# Fitting an antibody to a bacterial sensor kinase

A tyrosine, carrying a broad aromatic ring and a polar hydroxyl, lay on one helix of the target, a bacterial two-component system sensor kinase. An antibody Fv was modelled against this surface and varied by substitution. All structures were computed, and every verdict on binding was derived from them rather than measured.

Target sequence: MLCRKLYYNLSKSNWRRKRFRPLRSGGDENAELHASGYYALFVDTVPDDVKRLYTEAATSDFAALAQTAHRLKGVFAMLNLVPGKQLCETLEHRIREKDAPGIEKYISDIDAYVKSLL

Starting antibody: VH: EVQLVESGAEVKKPGASVKVSCKASGYNLNFLLIHWVRQAPGQRLEWMGWILPVTGTTKYSQKFQDRVTITRDTSASTAYMELSSLRSEDTAIYYCARDRSYYDSDSGTYTIIPFAYWGQGTLVTVSS VL: QSALTQPASVSGSPGQSITISCTGTSSDIGRYDEVSWFQQHPGKAPKLMLYDVSKRPSGVSSRFSGSKSGNTASLTISGLQAEDEADYYCSSKATSDTYVFGGGTKLTVL

Structure prediction before any mutation:
Amino acid sequence: MLCRKLYYNLSKSNWRRKRFRPLRSGGDENAELHASGYYALFVDTVPDDVKRLYTEAATSDFAALAQTAHRLKGVFAMLNLVPGKQLCETLEHRIREKDAPGIEKYISDIDAYVKSLL
Amino acid sequence: EVQLVESGAEVKKPGASVKVSCKASGYNLNFLLIHWVRQAPGQRLEWMGWILPVTGTTKYSQKFQDRVTITRDTSASTAYMELSSLRSEDTAIYYCARDRSYYDSDSGTYTIIPFAYWGQGTLVTVSS
Amino acid sequence: QSALTQPASVSGSPGQSITISCTGTSSDIGRYDEVSWFQQHPGKAPKLMLYDVSKRPSGVSSRFSGSKSGNTASLTISGLQAEDEADYYCSSKATSDTYVFGGGTKLTVL
């Protein structure tokens, strides 16, 4: 069930080797996440990764920034949190382009989405 | 254009604490580091630490980490530096400085410019 | 985190070029290309003159240039002018996202 894409995306996090059942799509993502067995792990890891995005951008650590964005994308994809996955995909693209006008905005958008799930 | 305005001069006794504020006015980005740097009379600049206002994340110089606390109030666009257990050698001007971001459209690159804006400095005098 | 080493003073005549060195270690200047230079006139806050070794912020004269080789960065001021008389500091990013400043150099224009 878990694909190699999910294991690859999670290699640098506490999510590695977890057995996952993706959340149901088309419903209330907040309610699904809270009702899942993943809420505590999400709260314990995802907000910290968002903090890491901000610091890595502010200190110009673009290699680390890309790794953190990729890991977050994997978590969102695994949980079927499509808006979060899409936000991370956009951030990854901007990091590769070093597109300064968009980087802080995309981190802020990811942060707002995560807060809406807490 | 960003201006950094620090709180007024302070006179303190040994063993006390001091808290200096740094208010940003004009265009302000909470995504960029704010540093604290001090300069004792006739001495070099010393980096004390930074805060990232959006998260509150801090990093401190090893020299000051046991005595310095840097905080912020994002709604007031203000950072604070508190130095405790003051000694006479803590007599110095305390500066806040803020990074700036720059996008170079010719090269298509984004750059952080460290220490781009400086406050006017706050004189803290520690004497008995 | 020892201070970066700068000469205590340098001097030059109007119109000349001078160079100020800034020497660190493999944990700062040798590792990162994040060297900045600051000018400080008496009683004033420092002013950023160069960042990322050699880049000038808007409004800084092209007479100010910078370079780096190994653990040593250099600031060069060409066409020296009376108003260039000031203290000059370098800084570098260091490991663990920390920063370090040099000891400062007093430039006298004779």
């Amino acid at each position: 069930m878990l694909c190699r894409k999910l294991y690859y995306n999670l290699s640098k996090s506490n999510w590695r080797r977890k057995r996952f059942r993706p959340l149901r799509s088309g419903g209330d993502e907040n309610a699904e996440l809270h009702a899942s067995g993943y809420y505590a792990l999400f709260v314990d890891t995802v907000p910290d990764d968002v903090k890491r995005l901000y610091t890595e951008a502010a200190t110009s650590d673009f290699a680390a920034l890309a790794q953190t964005a990729h890991r977050l994308k994997g978590v969102f994809a695994m949980l079927n949190l499509v808006p979060g996955k899409q936000l991370c995909e956009t951030l990854e693209h901007r990091i590769r382009e070093k597109d300064a006008p968009g980087i802080e905005k995309y981190i802020s958008d990811i942060d707002a989405y995560v807060k809406s799930l807490l | 254009e960003v201006q950094l305005v620090e709180s007024g001069a302070e006179v303190k006794k040994p063993g006390a604490s001091v808290k200096v504020s740094c208010k940003a006015s004009g265009y302000n980005l909470n995504f960029l580091l704010i540093h604290w740097v001090r300069q004792a009379p006739g001495q070099r600049l010393e980096w004390m630490g930074w805060i990232l206002p959006v998260t509150g994340t801090t990093k401190y110089s090893q020299k000051f980490q046991d005595r310095v606390t840097i905080t912020r109030d994002t709604s007031a666009s203000t950072a604070y530096m508190e130095l405790s257990s003051l000694r006479s050698e803590d007599t110095a001007i305390y500066y806040c400085a803020r990074d700036r971001s720059y996008y170079d459209s010719d090269s298509g690159t984004y750059t952080i410019i460290p220490f781009a804006y400086w406050g006017q400095g706050t004189l803290v005098t520690v004497s008995s | 985190q020892s201070a970066l080493t700068q000469p205590a003073s340098v001097s030059g005549s109007p119109g000349q070029s001078i160079t100020i060195s800034c020497t660190g270690t493999s944990s700062d200047i040798g590792r990162y290309d994040e060297v900045s230079w600051f000018q400080q006139h008496p009683g004033k806050a420092p002013k950023l003159m160069l960042y990322d070794v050699s880049k000038r912020p808007s409004g800084v004269s092209s007479r100010f240039s910078g370079s780096k080789s190994g653990n040593t960065a250099s600031l060069t001021i060409s066409g020296l002018q009376a108003e260039d008389e000031a203290d000059y500091y370098c800084s570098s990013k260091a490991t663990s996202d920390t920063y370090v400043f040099g000891g400062g150099t007093k430039l006298t224009v004779l």

The prefixes H: and L: mark the antibody's heavy and light chains, and unprefixed residues belong to the target. Numbering is sequential along each chain. Each mutant was compared with the parent sequence, meaning the best design up to that point.

## The heavy chain along the Tyr54 helix

In the starting model, H:Phe31, H:Leu52, H:Val54 and H:Thr55 gathered around Tyr54, while H:Leu33 and H:Leu52 covered Ala58. The light chain met Thr59, and CDR-H3 reached Ala100, Pro101 and Glu104.

Introduced into this binder, H:T55F was a predicted setback for binding. The CDR-H2 threonine had rested against Lys51 and Tyr54, whereas the mutant could not be placed reliably on the target. A phenyl ring may have needed more room than this position offered.

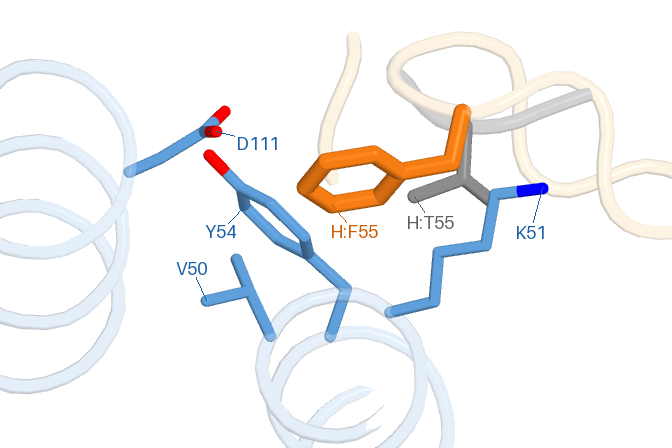
H:T55F overlaid on the parent pose near Lys51 and Tyr54, with the old side chain gray, the new one orange and target residues blue. These views use one predicted model apiece and draw its polar contacts as dashes; the discussion ignores those that don't recur across predictions.

The H:L33W substitution reduced predicted affinity for the target. In CDR-H1, leucine had lain against Ala58, and with tryptophan the binding geometry became uncertain. Alanine allows a partner to approach the helix closely, which probably left little space for an indole.

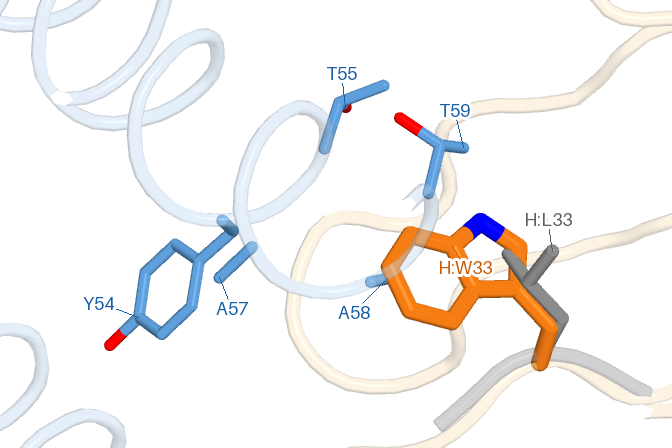
H:L33W overlaid on the parent pose beside Tyr54, Ala58 and Thr59.

Relative to the parent sequence, H:I112S made the modelled interaction stronger. The CDR-H3 isoleucine had grazed Ala57, Ala58 and Ser60. Serine grazed only Ala58 and Ser60, and H:Tyr103 lost its packing against Ala100. These contacts did not explain the gain, although a small polar residue may have suited the loop better. The substitution was carried forward.

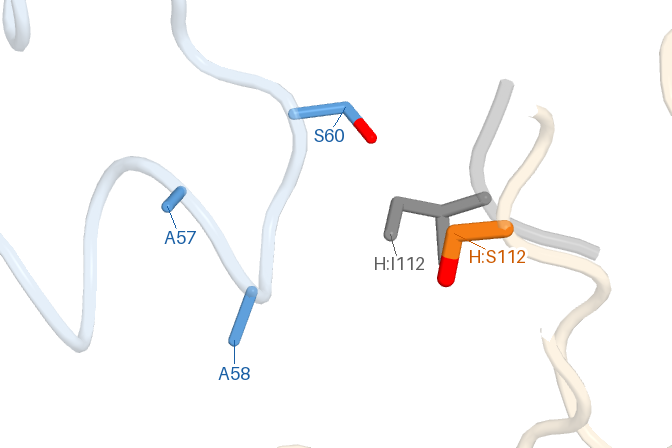
H:I112S beside Ala57, Ala58 and Ser60.

On this new background, the H:T55F mutant was predicted to be a far worse binder than the parent sequence. Replacing the threonine that touched Lys51 and Tyr54 again left no trustworthy pose, so the change in CDR-H3 had not made the ring acceptable.

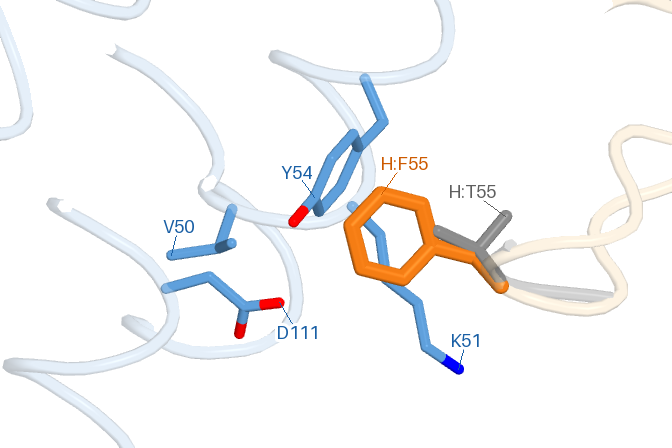
H:T55F superimposed on the parent pose among Val50, Lys51, Tyr54 and Asp111.

## The Ser60 loop and the neighboring helix

Introduced together, H:Y103D, H:S105E and L:E34M were a large improvement for predicted binding. Neither CDR-H3 position held a steady target contact before or after. In CDR-L1, glutamate had only brushed Thr59 and Ser60, whereas methionine packed against Ser60. A flexible, uncharged side chain is generally easier to bury than a carboxylate, but no mutant isolated its contribution. All three substitutions entered the parent sequence.

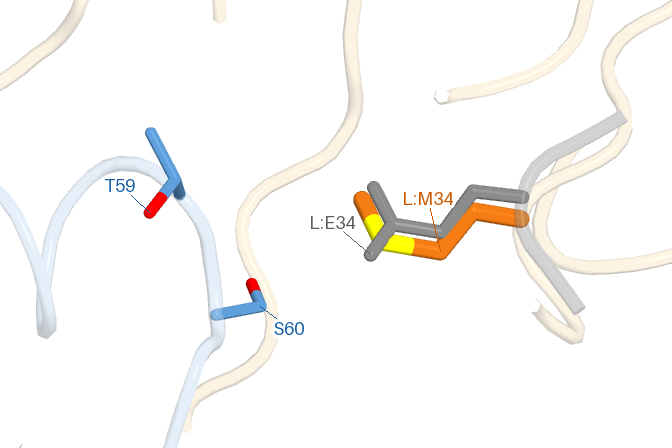
L:E34M beside Thr59 and Ser60.

The H:L52T substitution sharply reduced computed affinity. The CDR-H2 leucine had bridged Tyr54 and Ala58, and the mutant had no dependable docking geometry. Threonine, shorter and more polar, presumably could not span that nonpolar surface.

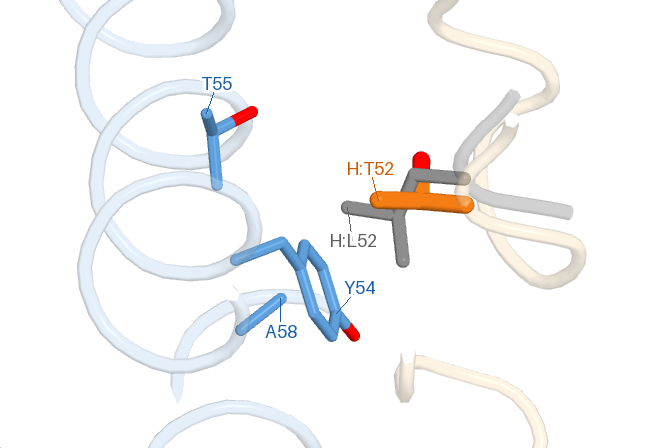
H:L52T facing the target's Tyr54, Thr55 and Ala58.

Relative to the parent sequence, H:T55F, H:Y102S and L:R31K made the predicted interaction much weaker. Of the replaced residues, only H:Thr55 had steadily touched the target, at Lys51 and Tyr54, and the mutant's placement was uncertain. The earlier results made phenylalanine a likely cause, without excluding the changes in CDR-H3 and CDR-L1.

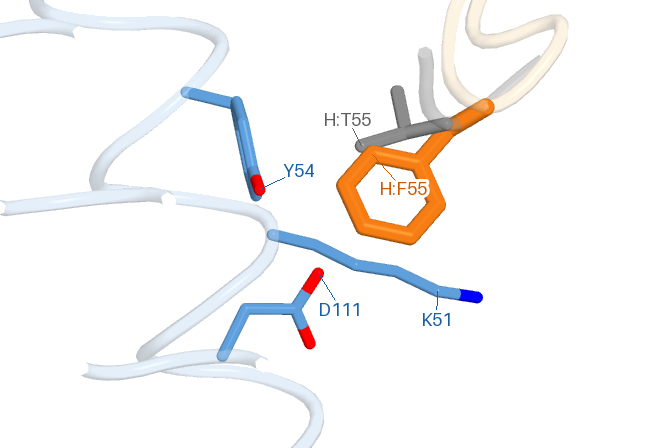
H:T55F near Lys51, Tyr54 and Asp111.

The H:T57N mutant was expected to be a worse binder than the parent sequence. This CDR-H2 threonine had skimmed the target's Thr55, and asparagine formed a hydrogen bond to it. The contacts alone did not account for the decline, though a new hydrogen bond need not repay the cost of removing water from its partners.

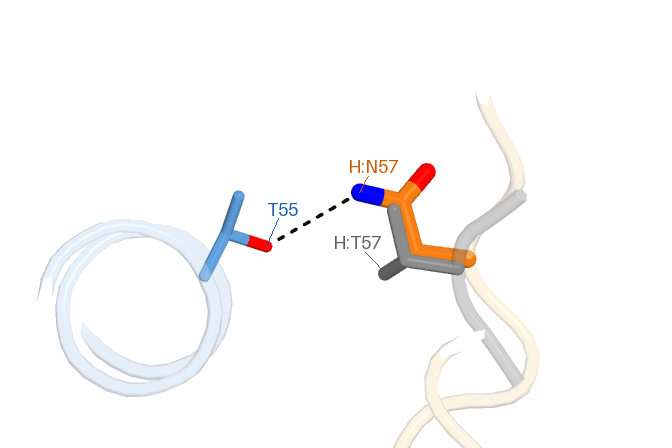
H:T57N beside the target's Thr55.

In this binder, H:L33F was a large setback for predicted binding. Phenylalanine kept the leucine's contact with Ala58 and added Thr59, while H:Phe31 gained packing against Tyr54. However, L:Met34 lost its packing against Ser60, suggesting that the ring disturbed the fit of neighboring loops.

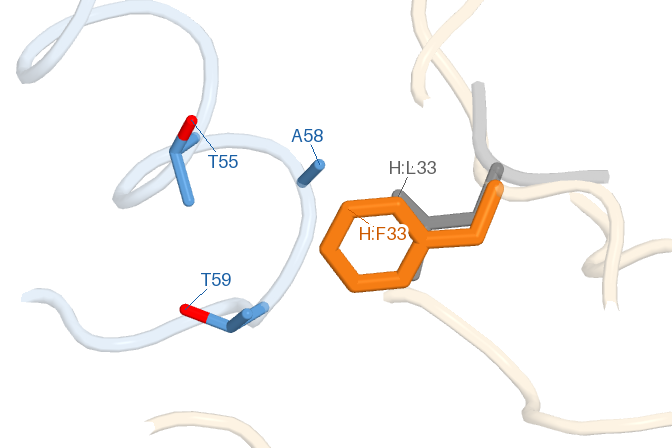
H:L33F against the target's Thr55, Ala58 and Thr59.

## CDR-H3 and the surface around Ala100

The combined H:F31Y, H:L33N and H:Y110L substitutions greatly reduced predicted affinity. In the parent, H:Phe31 had touched Glu104 and H:Leu33 had covered Ala58. H:Tyr110 had nestled among Phe62, Ile95, Lys98, Asp99, Ala100 and Ile103, hydrogen bonding to the Ile95 backbone. The mutant yielded no reliable complex. Losing that tyrosine or placing an amide against Ala58 could each have hurt, but the effects were not separable.

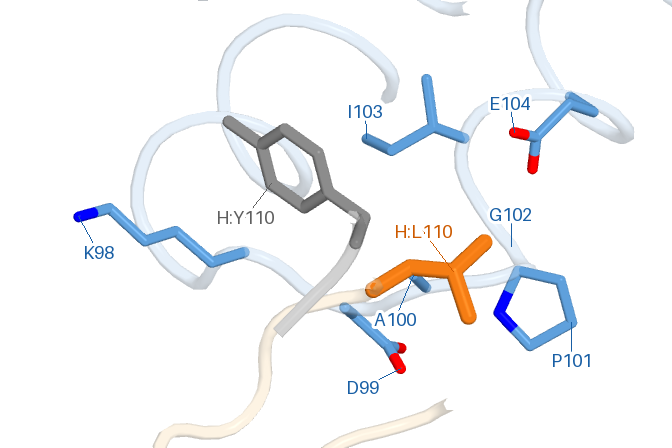
H:Y110L overlaid on the parent pose near Lys98, Asp99, Ala100 and Ile103.

Relative to the parent sequence, H:Y102N made the computed interaction stronger. Tyrosine had made no lasting target contact, and asparagine only brushed Pro101. Farther along CDR-H3, however, H:Gly108 gained a backbone-to-backbone hydrogen bond with Ala100, and H:Thr109 settled against Phe62 and Lys98, while H:Tyr110 gave up its packing on Ala100. The benefit therefore seemed to come indirectly, through the shape of the loop. The substitution was retained.

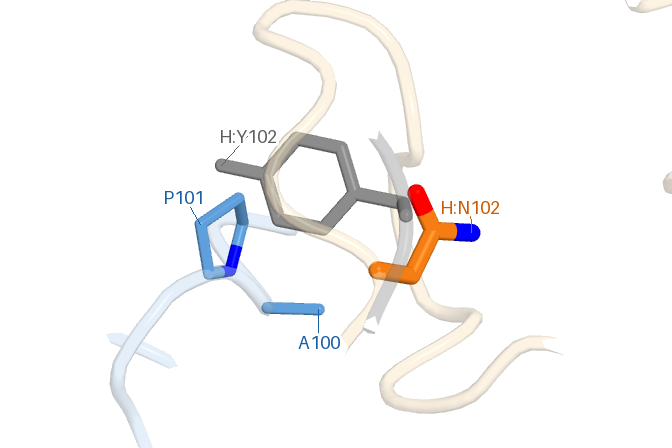
H:Y102N near Ala100 and Pro101.

The mutant carrying H:L33F, H:T111D and L:D97N was predicted to bind far worse than the parent sequence. H:Thr111 had packed against Ala57 and Ala100 and hydrogen bonded to Ser60 and the Ala57 backbone, whereas aspartate merely grazed Ser60. In CDR-L3, asparagine removed a like-charge pairing with Asp61 and still touched Thr59, but lost the hydrogen bond to it. H:Phe33 spread from Ala58 onto the target's Thr55 and Thr59. Elsewhere, H:Tyr110 regained Ala100, the H:Ser112 backbone bonded to Ser60, and H:Thr109 left Phe62. Losing the H:Thr111 network was plausibly costly, although H:L33F had already been harmful alone.

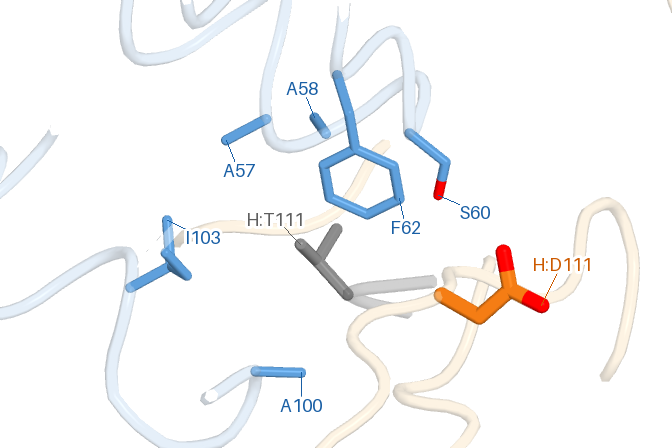
H:T111D among Ala57, Ser60, Phe62 and Ala100.

Introduced together, H:L52M, H:T109F and L:M34N were a major setback for modelled binding. H:Phe109 added Ile95 to the threonine's contacts with Phe62 and Lys98. However, H:Met52 kept Tyr54 without Ala58, L:Asn34 lost the methionine's packing against Ser60, and H:Thr111 lost its hold on Ala57 and its backbone bond to Ser60. The losses around the helix apparently outweighed any aromatic gain, though no single substitution could be blamed.

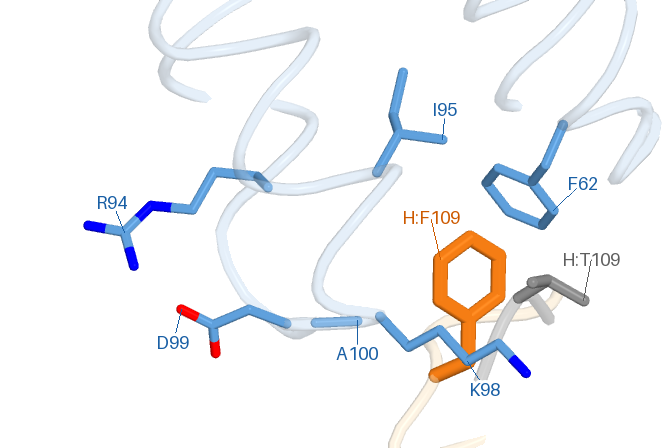
H:T109F near Phe62, Ile95 and Lys98.

The H:T55S, H:S107A and H:Y110F substitutions together reduced expected affinity. H:Ser55 gave up the threonine's packing against Lys51 and Tyr54, barely reaching the lysine. H:Ser107 had brushed Ala100 and Pro101, and alanine brushed only the proline. H:Phe110 packed against Phe62, Ala100 and Ile103, where the tyrosine had by then only skimmed Ser60 and Ala100. The H:Ser112 backbone gained a bond to Ser60, but H:Thr109 lost its packing and H:Thr111 its bond to Ala57. Closer contact at one position thus appeared to come at the expense of others.

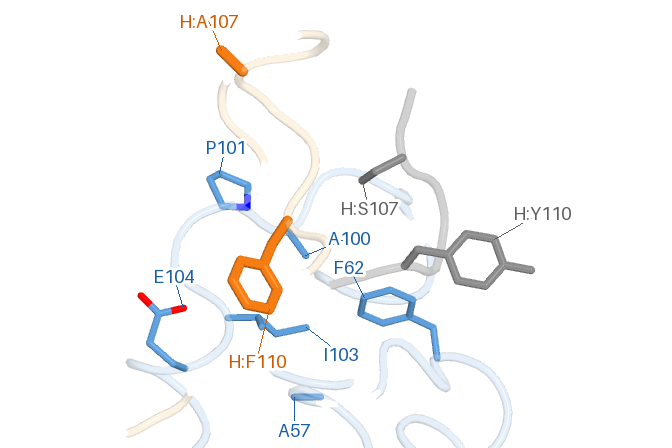
H:Y110F and H:S107A near Phe62, Ala100, Pro101 and Ile103, with the parent overlaid on the mutant pose.

## The rim beside Tyr54

Relative to the parent sequence, H:V54R made the predicted interaction weaker. Arginine preserved the CDR-H2 valine's packing against Tyr54, added a hydrogen bond to it and formed a salt bridge with Asp111. These contacts did not explain the result, but desolvating and immobilizing a long charged side chain may have cost more than they returned.

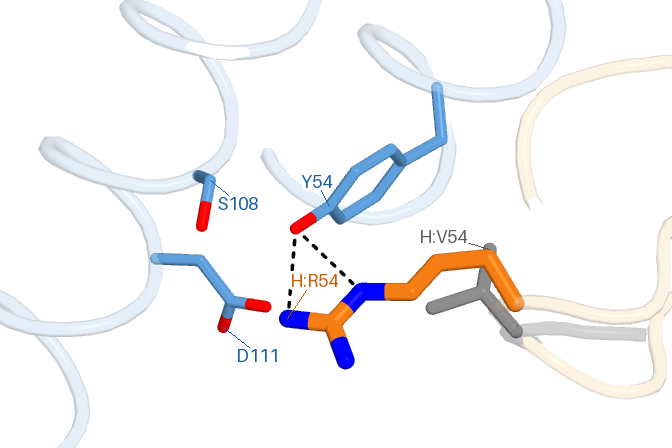
H:V54R beside the target's Tyr54, Ser108 and Asp111.

## The interface as a whole

The best design carried H:Y102N, H:Y103D, H:S105E, H:I112S and L:E34M. It had a confidently modelled interface and was predicted to bind far better than the starting antibody.

Final sequence: VH: EVQLVESGAEVKKPGASVKVSCKASGYNLNFLLIHWVRQAPGQRLEWMGWILPVTGTTKYSQKFQDRVTITRDTSASTAYMELSSLRSEDTAIYYCARDRSNDDEDSGTYTSIPFAYWGQGTLVTVSS VL: QSALTQPASVSGSPGQSITISCTGTSSDIGRYDMVSWFQQHPGKAPKLMLYDVSKRPSGVSSRFSGSKSGNTASLTISGLQAEDEADYYCSSKATSDTYVFGGGTKLTVL

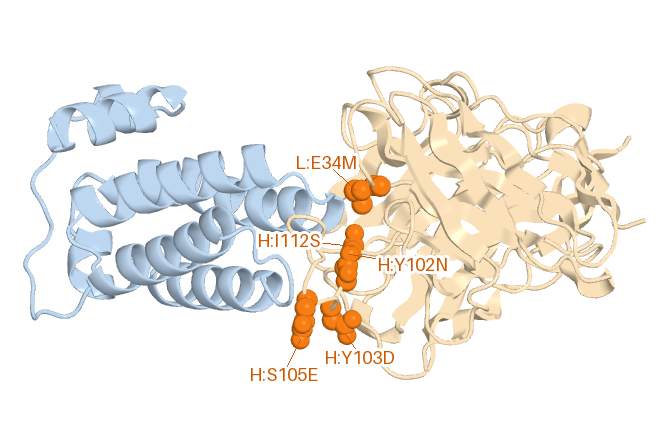
The final complex, with the target pale blue, the antibody pale orange and side chains that differ from the start as orange spheres.

Along the helix bearing Lys51, Tyr54 and Ala58, the predictions favored moderately sized, largely nonpolar side chains: H:Leu33, H:Leu52, H:Val54 and H:Thr55. Around Thr59 and Ser60, the favored design combined packing by L:Met34 with hydrogen bonds from L:Lys93, L:Asp97 and H:Thr111. In CDR-H3, small residues carried the contacts, with H:Gly108 bonded to the Ala100 backbone, H:Ser112 to the Ala58 backbone, and H:Thr109 lying against Phe62 and Lys98.

The predictions disfavored aromatic rings in place of H:Leu33 or H:Thr55, a short polar replacement for H:Leu52, and arginine or asparagine in place of H:Val54 or H:Thr57, respectively. Overall, they favored a close fit along the helix and its adjoining loop over the extra contacts that larger side chains supplied.